Mutating a nanobody against a DUF1508 domain-containing protein

The target is a DUF1508 domain-containing protein from Alphaproteobacteria, and the sequence used may be one domain of it. Its binding site spans several strands and neighboring loops, mixing charged, polar and aromatic side chains.

Target sequence: MSKFETYEAKDGFRWRFKATNGNILADSSEGYSSKASRDNGIELCRKGELKYEVFESKGQYYWRAKSKNGNIIADGNEGYKAKASCENGMESFQRQAPDAPVVEVE

Starting nanobody: QVQLQESGGGLVQAGGSLRLSCAGSGRTDSIRRRAWFRQAPGKEREFVSSIHAVFGDTVYRDSVKGRFTIARDNAANAVYLQMNSLKPEDTAVYYCAALLWREEDWYWGQGTQVTVSS

The predicted pose of the binder on its target:
């Protein structure tokens, strides 16, 4: 099953989204100063209340999800060589996030 | 494999300014976020600021907001920290750090000393 994993990193409280095969499809983009702020970001992903954008840089494609306030809530865990692959990863996260459980790993 | 080299530290009077630089080498095209941390004597290393290497969005610790500005120069593989209105509490070794795509751990520079005298 795909899932959100929460953990504490050097720059704050973070999450990552793992697919069933263990690949990380998305994560929180930054560390948060509180668990509450991190968890709110997860809830925005689950509710689908984010604007998703694809961005090209140095021949690679990246995606990000932004809140209504313009804050980056999530991004993909990698650059993609093809735009279609980036879009597929982004859409896969959007499709799976609403029903994914949240598991604390640290 | 990313190597990071800080420069620009030194001694400055309170209210003064310094600009730190961090040059990157190695697999710099794989960097997701670039950051500054700092560590005062007897304290834990703490986050200061970061900037997303692709999107450019910035994050600041509350105590430095409005005084410090992080900026990047992707063509030079560098990140900068402009530190204004410095306070004695800002005295620390400042570390440049990088978080790569698909990785969870930060890469660290050697550190540069910033000392703010009252």
């Amino acid at each position: 099953m795909s899932k959100f994993e929460t953990y504490e990193a050097k720059d704050g409280f973070r999450w990552r989204f793992k697919a069933t095969n263990g690949n990380i499809l998305a994560d929180s983009s930054e560390g948060y100063s509180s668990k509450a702020s991190r968890d709110n970001g997860i809830e925005l992903c689950r509710k689908g209340e984010l604007k998703y954008e694809v961005f090209e840089s140095k021949g690679q494609y990246y995606w990000r999800a932004k809140s209504k306030n313009g804050n980056i809530i999530a991004d993909g865990n990698e650059g993609y060589k093809a735009k279609a692959s980036c879009e597929n990863g982004m859409e896969s996260f959007q499709r799976q996030a609403p029903d994914a459980p949240v598991v604390e790993v640290e | 494999q990313v190597q990071l080299q800080e420069s620009g530290g030194g001694l400055v009077q309170a209210g003064g300014s310094l600009r730190l630089s961090c040059a990157g080498s190695g697999r710099t095209d794989s960097i997701r976020r670039r950051a500054w941390f700092r560590q005062a004597p007897g304290k834990e290393r703490e986050f200061v600021s970061s900037i997303h290497a692709v999107f450019g969005d910035t994050v600041y610790r509350d105590s430095v907001k409005g005084r410090f500005t992080i900026a990047r120069d992707n063509a030079a593989n560098a990140v900068y920290l402009q530190m204004n209105s410095l306070k004695p509490e800002d005295t620390a070794v400042y570390y440049c750090a990088a978080l790569l795509w698909r990785e969870e751990d930060w890469y660290w520079g050697q550190g540069t000393q910033v000392t703010v005298s009252s």

Residues are numbered sequentially along each chain, not by an antibody convention. All structures and binding effects here are computed rather than measured.

On the target, the strands contribute residues such as Arg14, Arg16, Asp27, Phe55, Tyr62, Arg64 and Asp75, while the loops supply Lys10, Asp11, Ser29, Glu30, Ile72, Asn77 and Glu78. The nanobody meets them with its three complementarity-determining regions (CDRs) and part of its framework. Each mutant carries one new nanobody mutation and is compared with the running best, initially the starting design.

Trp106Tyr, in CDR3, is predicted to diminish binding. The tryptophan rests against target Lys10 and Asp11, but the tyrosine mutant cannot be placed reliably on the target. A single ring may cover this loop less well than the larger indole.

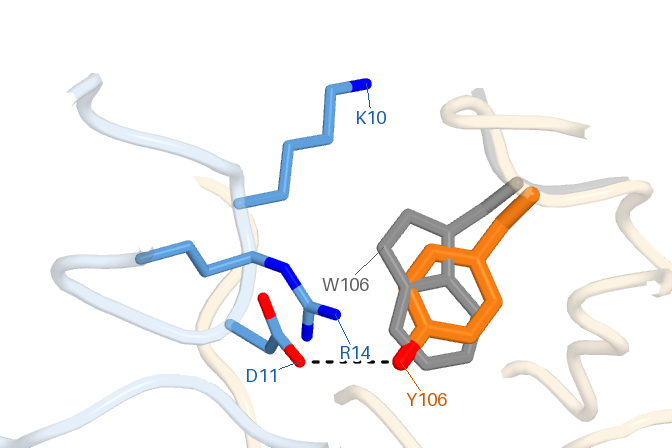
Trp106Tyr, with the old side chain in gray, the new one in orange, and target Lys10, Asp11 and Arg14 in blue. Here and below, any dashes link polar atoms that lie close in one sampled model; some don't hold up in repeat predictions, and the text doesn't count them.

His52Lys, in CDR2, is disfavored by the calculation. Histidine hydrogen-bonds to target Asp75, and with lysine the model finds no dependable binding arrangement. Although lysine complements aspartate in charge, its long, flexible chain may not reproduce the ring's geometry.

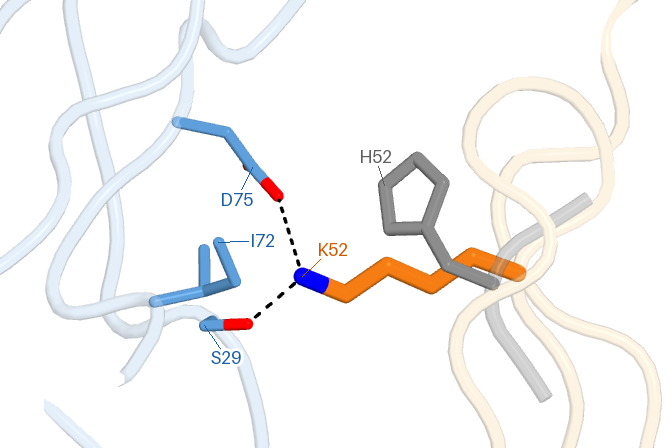
His52Lys with target Ser29, Ile72 and Asp75.

With Asp57Asn, also in CDR2, computed binding goes up. Both side chains lie against target Ile72. Elsewhere, nanobody Arg32 gains a hydrogen bond to target Asn77, while nanobody Trp101 and Arg102 lose packing against target Asp75 and Asn77, respectively. Removing a negative charge beside a hydrophobic residue, with target Glu30 nearby, plausibly helps. This mutant becomes the running best, and Asn57 is carried forward.

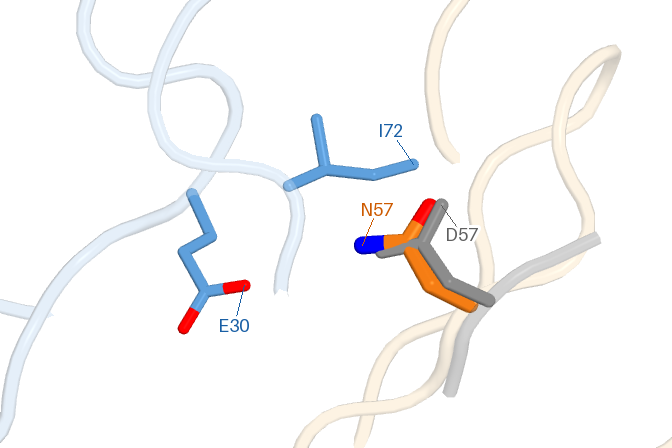
Asp57Asn with target Glu30 and Ile72.

The CDR1 mutant Arg33Lys is expected to be a weaker binder. Arginine hydrogen-bonds to the backbone of target Ser29 and leans on Glu30, despite the like charge of nearby Arg14. Lysine keeps the hydrogen bond and the like-charge pairing but trades the packing for salt bridges to target Asp11 and Glu30. Nanobody Asn57 also gains a hydrogen bond to that glutamate. These additions do not explain the decline, a reminder that more contacts need not mean a better design.

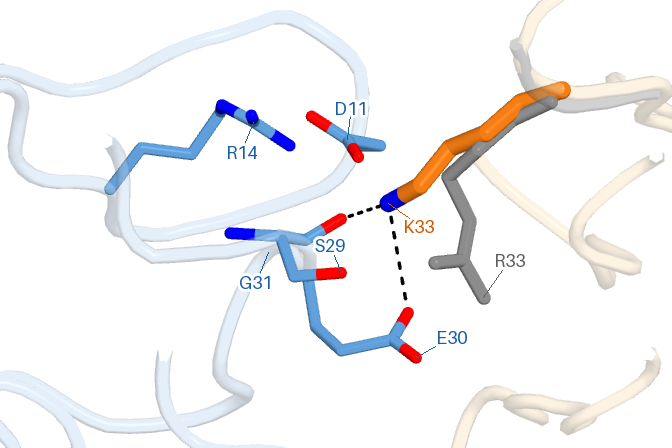
Arg33Lys with target Asp11, Arg14, Ser29 and Glu30.

Arg33Met is predicted to destabilize the complex. Methionine removes the like-charge pairing but only grazes target Arg14 and Ser29. Nanobody Asn57 again bonds to target Glu30, while nanobody Arg102 loses its backbone-to-backbone hydrogen bond with target Asn77. Both replacements at position 33 give up packing on Glu30, suggesting that arginine's shape matters.

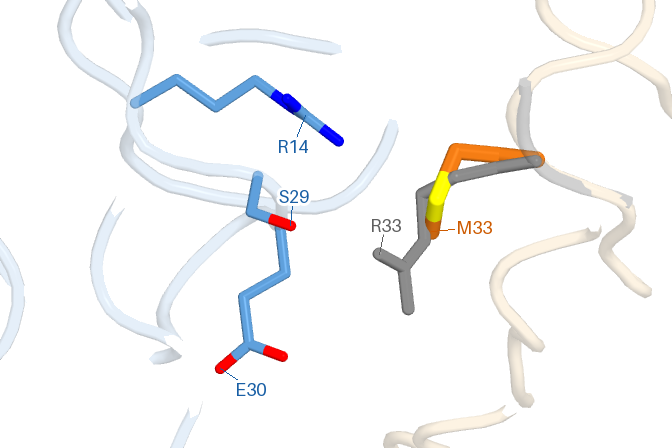
Arg33Met with target Arg14, Ser29 and Glu30.

Glu104Gln, in CDR3, leaves computed binding about the same. A salt bridge to target Arg16 gives way to hydrogen bonds with Arg16 and Tyr7. Neutral polar contacts seem an adequate substitute for the charge pair, but the running best keeps glutamate.

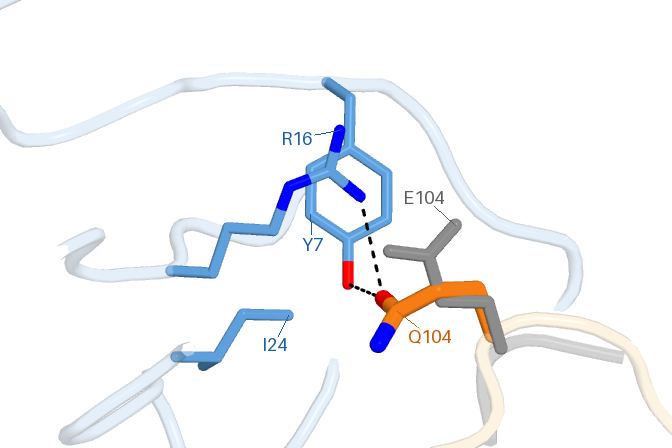
Glu104Gln with target Tyr7, Arg16 and Ile24.

For Arg102Lys, also in CDR3, the calculation shows no clear preference. Arginine lies along target Glu78 and forms a salt bridge with it, while its backbone hydrogen-bonds to target Asn77. Lysine preserves only the Glu78 interactions, which suggests that they matter more. Arginine stays.

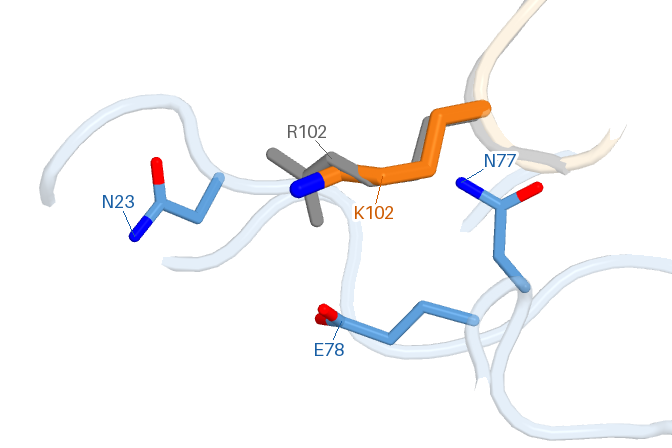
Arg102Lys with target Asn23, Asn77 and Glu78.

Computed binding goes down with the CDR3 mutation Leu99Val. Leucine only brushes target Arg14, and the shorter valine makes no consistent target contact. The hydrogen bond from nanobody Arg32 to target Asn77 also disappears, so leucine may act indirectly by supporting neighboring interface residues.

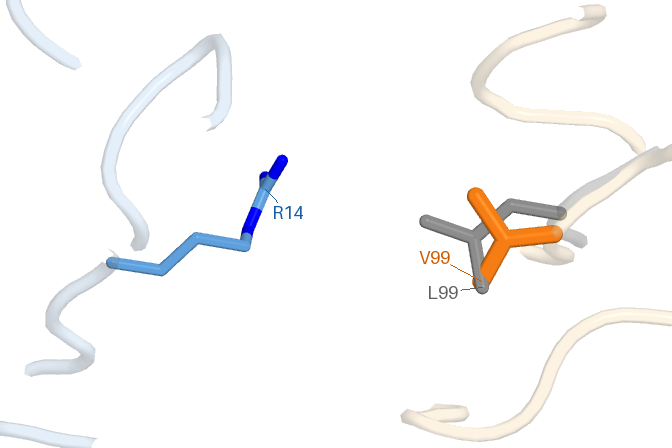
Leu99Val with target Arg14.

Arg102Gly is strongly disfavored by the calculation. The modelled complex becomes too uncertain to assign contacts. Glycine has no side chain to pack or pair with target Glu78, and it may also loosen CDR3.

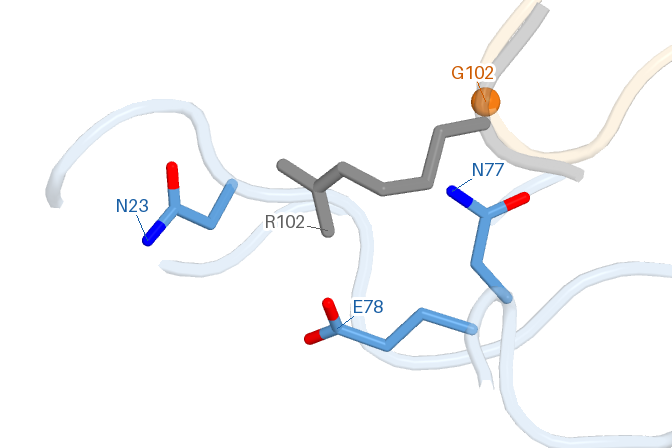
Arg102Gly with target Asn23, Asn77 and Glu78.

Arg102Tyr is expected to be a much weaker binder. Its position on the target is unresolved despite the large side chain. Of the residues tried here, only arginine and lysine sustain predicted binding, pointing to a need for a long, positive side chain beside target Glu78.

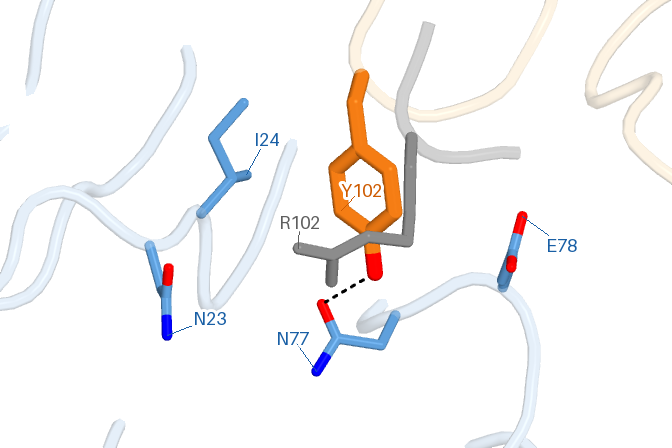
Arg102Tyr with target Asn23, Ile24, Asn77 and Glu78.

Trp106Arg is predicted to diminish binding sharply. Tryptophan's packing on target Lys10 and Asp11 gives way to no well-defined arrangement. Arginine could in principle pair with Asp11, but it brings positive charge toward Lys10. Together with the milder tyrosine result, this suggests a preference for a broad aromatic surface.

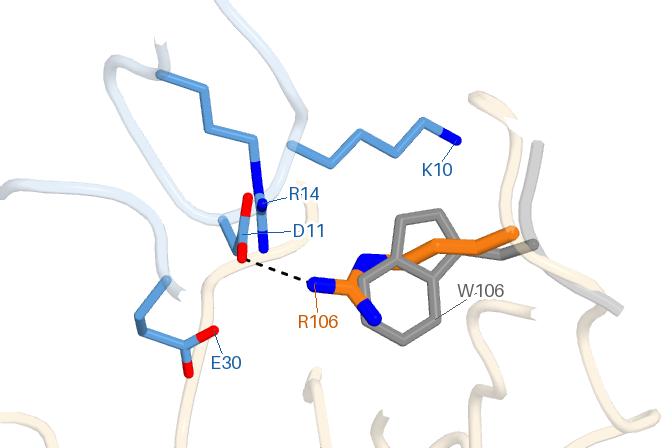
Trp106Arg with target Lys10, Asp11, Arg14 and Glu30.

With Val54Pro, in CDR2, computed binding goes down steeply. Valine sits against the rings of target Phe55 and Tyr62, whereas the proline mutant yields no trustworthy complex. Proline restricts the backbone and lacks an amide hydrogen, so it may distort the loop that presents these hydrophobic contacts.

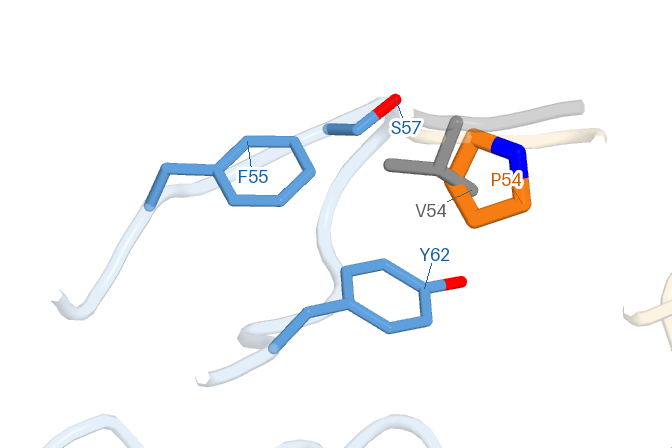
Val54Pro with target Phe55, Ser57 and Tyr62.

Asn57Val is predicted to destabilize the complex greatly. Valine touches target Ile72 just as asparagine does, so the contacts offer no explanation. Since asparagine outperforms both aspartate and valine, this position may prefer a neutral polar group, or a backbone shape that branched valine adopts poorly.

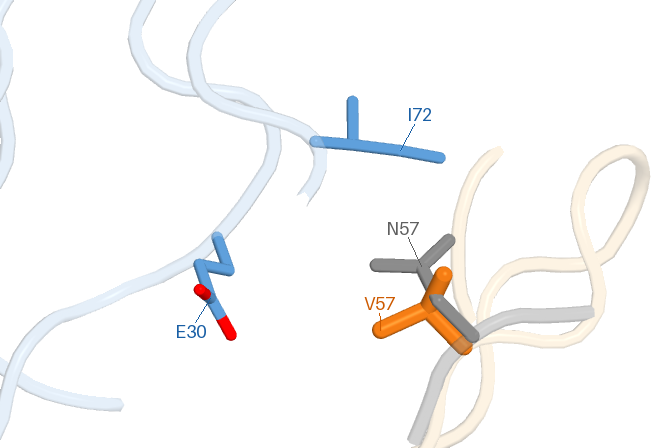
Asn57Val with target Glu30 and Ile72.

Arg32Leu, in CDR1, is disfavored by the calculation. Arginine forms salt bridges with target Asp27 and Asp75 and a hydrogen bond with Asn77, though it lies near the positive Arg14. Leucine merely rests against Asn77, and nanobody Arg102 loses its backbone-to-backbone bond to that residue. Relief of the like-charge pairing apparently does not compensate for losing every polar contact at position 32.

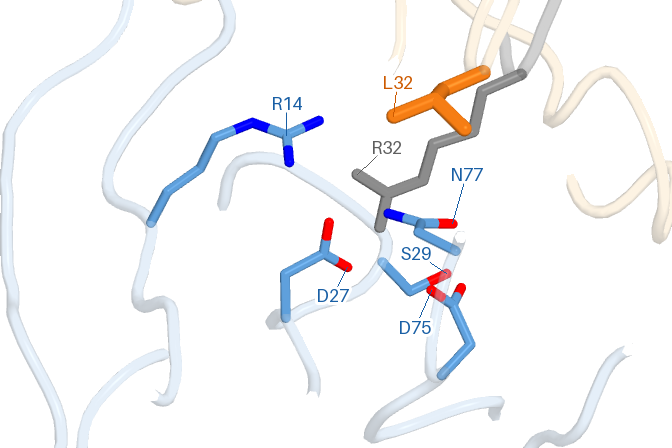
Arg32Leu with target Arg14, Asp27, Ser29, Asp75 and Asn77.

The CDR2 mutant Phe55Leu is expected to bind far more weakly. The nanobody's phenylalanine nestles among target Phe55, Tyr62, Arg64, Ile72 and Asp75, and with leucine the model cannot settle on a placement. Hydrophobicity alone seems insufficient, perhaps because a flat ring better fits the surrounding aromatic and arginine side chains.

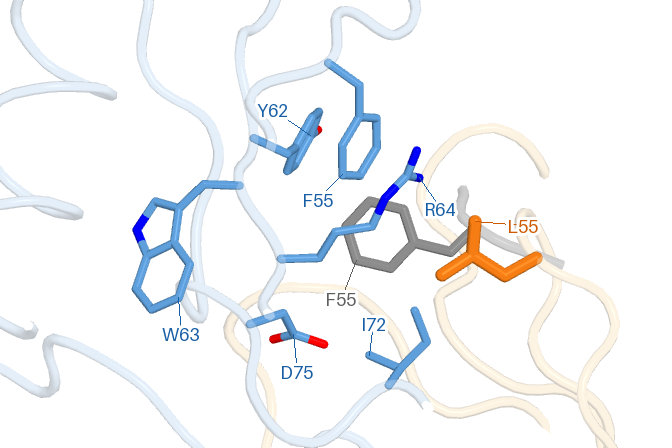
Nanobody Phe55Leu with target Phe55, Tyr62, Arg64, Ile72 and Asp75.

Glu104Asp has little effect on computed binding. The shorter acid still forms the salt bridge with target Arg16, although nanobody Arg102 loses its backbone-to-backbone bond with target Asn77. Position 104 thus appears tolerant of modest changes in length or charge. The running best is unchanged.

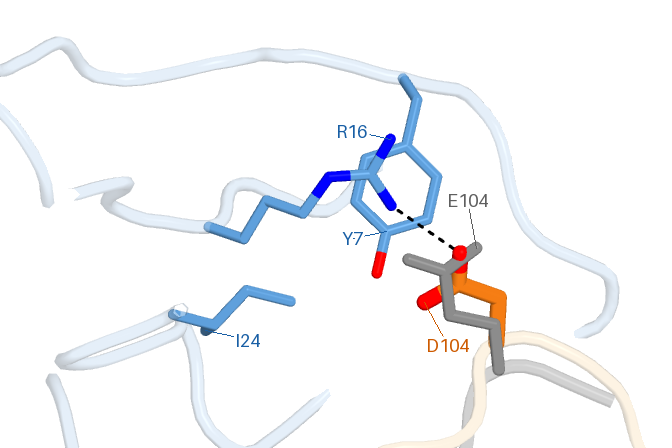
Glu104Asp with target Tyr7, Arg16 and Ile24.

Arg32His is predicted to boost binding. Histidine gives up both salt bridges and the hydrogen bond to target Asn77, instead packing against Ser29 and hydrogen-bonding to Asp75. Nanobody Trp101 regains its packing on target Asp75, while nanobody Arg102 loses the backbone-to-backbone bond with target Asn77. Being largely neutral, histidine probably avoids repulsion from target Arg14 while keeping the polar link to Asp75 that leucine lacks. This mutant becomes the running best.

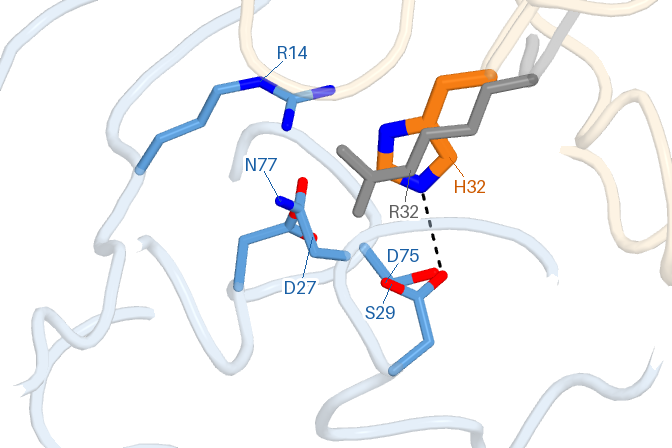
Arg32His with target Arg14, Asp27, Ser29, Asp75 and Asn77.

The best design overall is Arg32His/Asp57Asn. It is expected to be a much stronger binder than the starting nanobody, although confidence in its modelled interface is only moderate.

Final nanobody: QVQLQESGGGLVQAGGSLRLSCAGSGRTDSIHRRAWFRQAPGKEREFVSSIHAVFGNTVYRDSVKGRFTIARDNAANAVYLQMNSLKPEDTAVYYCAALLWREEDWYWGQGTQVTVSS

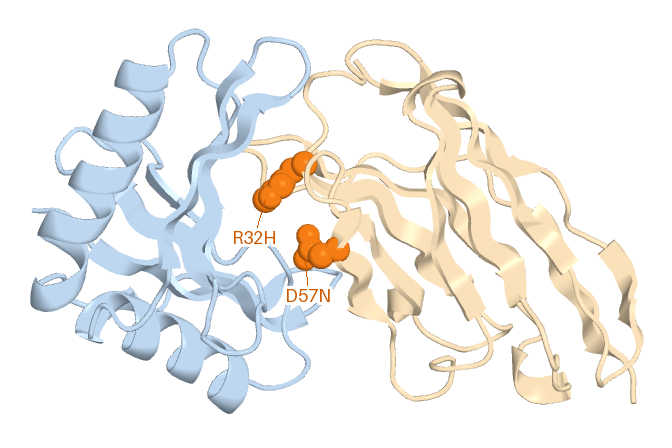
The final complex, with the target in pale blue, the nanobody in pale orange, and the side chains that differ from the start as orange spheres.

Against this target, the predictions favor aromatic and hydrophobic packing in two places. Nanobody Val54 and Phe55 cover the patch around target Phe55 and Tyr62, and nanobody Trp106 covers target Lys10 and Asp11. Nanobody Trp101 adjoins the first patch and framework Phe37 and Phe47 join the second, though these three remain untested.

Among polar positions in the nanobody, the predictions favor histidines at 32 and 52 for hydrogen bonding to target Asp75, arginine at 33 beside target Ser29 and Glu30, and neutral asparagine at 57 beside target Ile72. Position 102 does best with arginine or lysine facing target Glu78, whereas 104 accepts glutamate, aspartate or glutamine opposite target Arg16. The calculations discourage replacing the large rings at 55 and 106, putting proline at 54 or valine at 57, shortening Leu99, and removing the polar group at 32 or the charge at 102. They also caution against chasing salt bridges, since computed binding falls when Arg33Lys adds them and rises when Arg32His gives them up.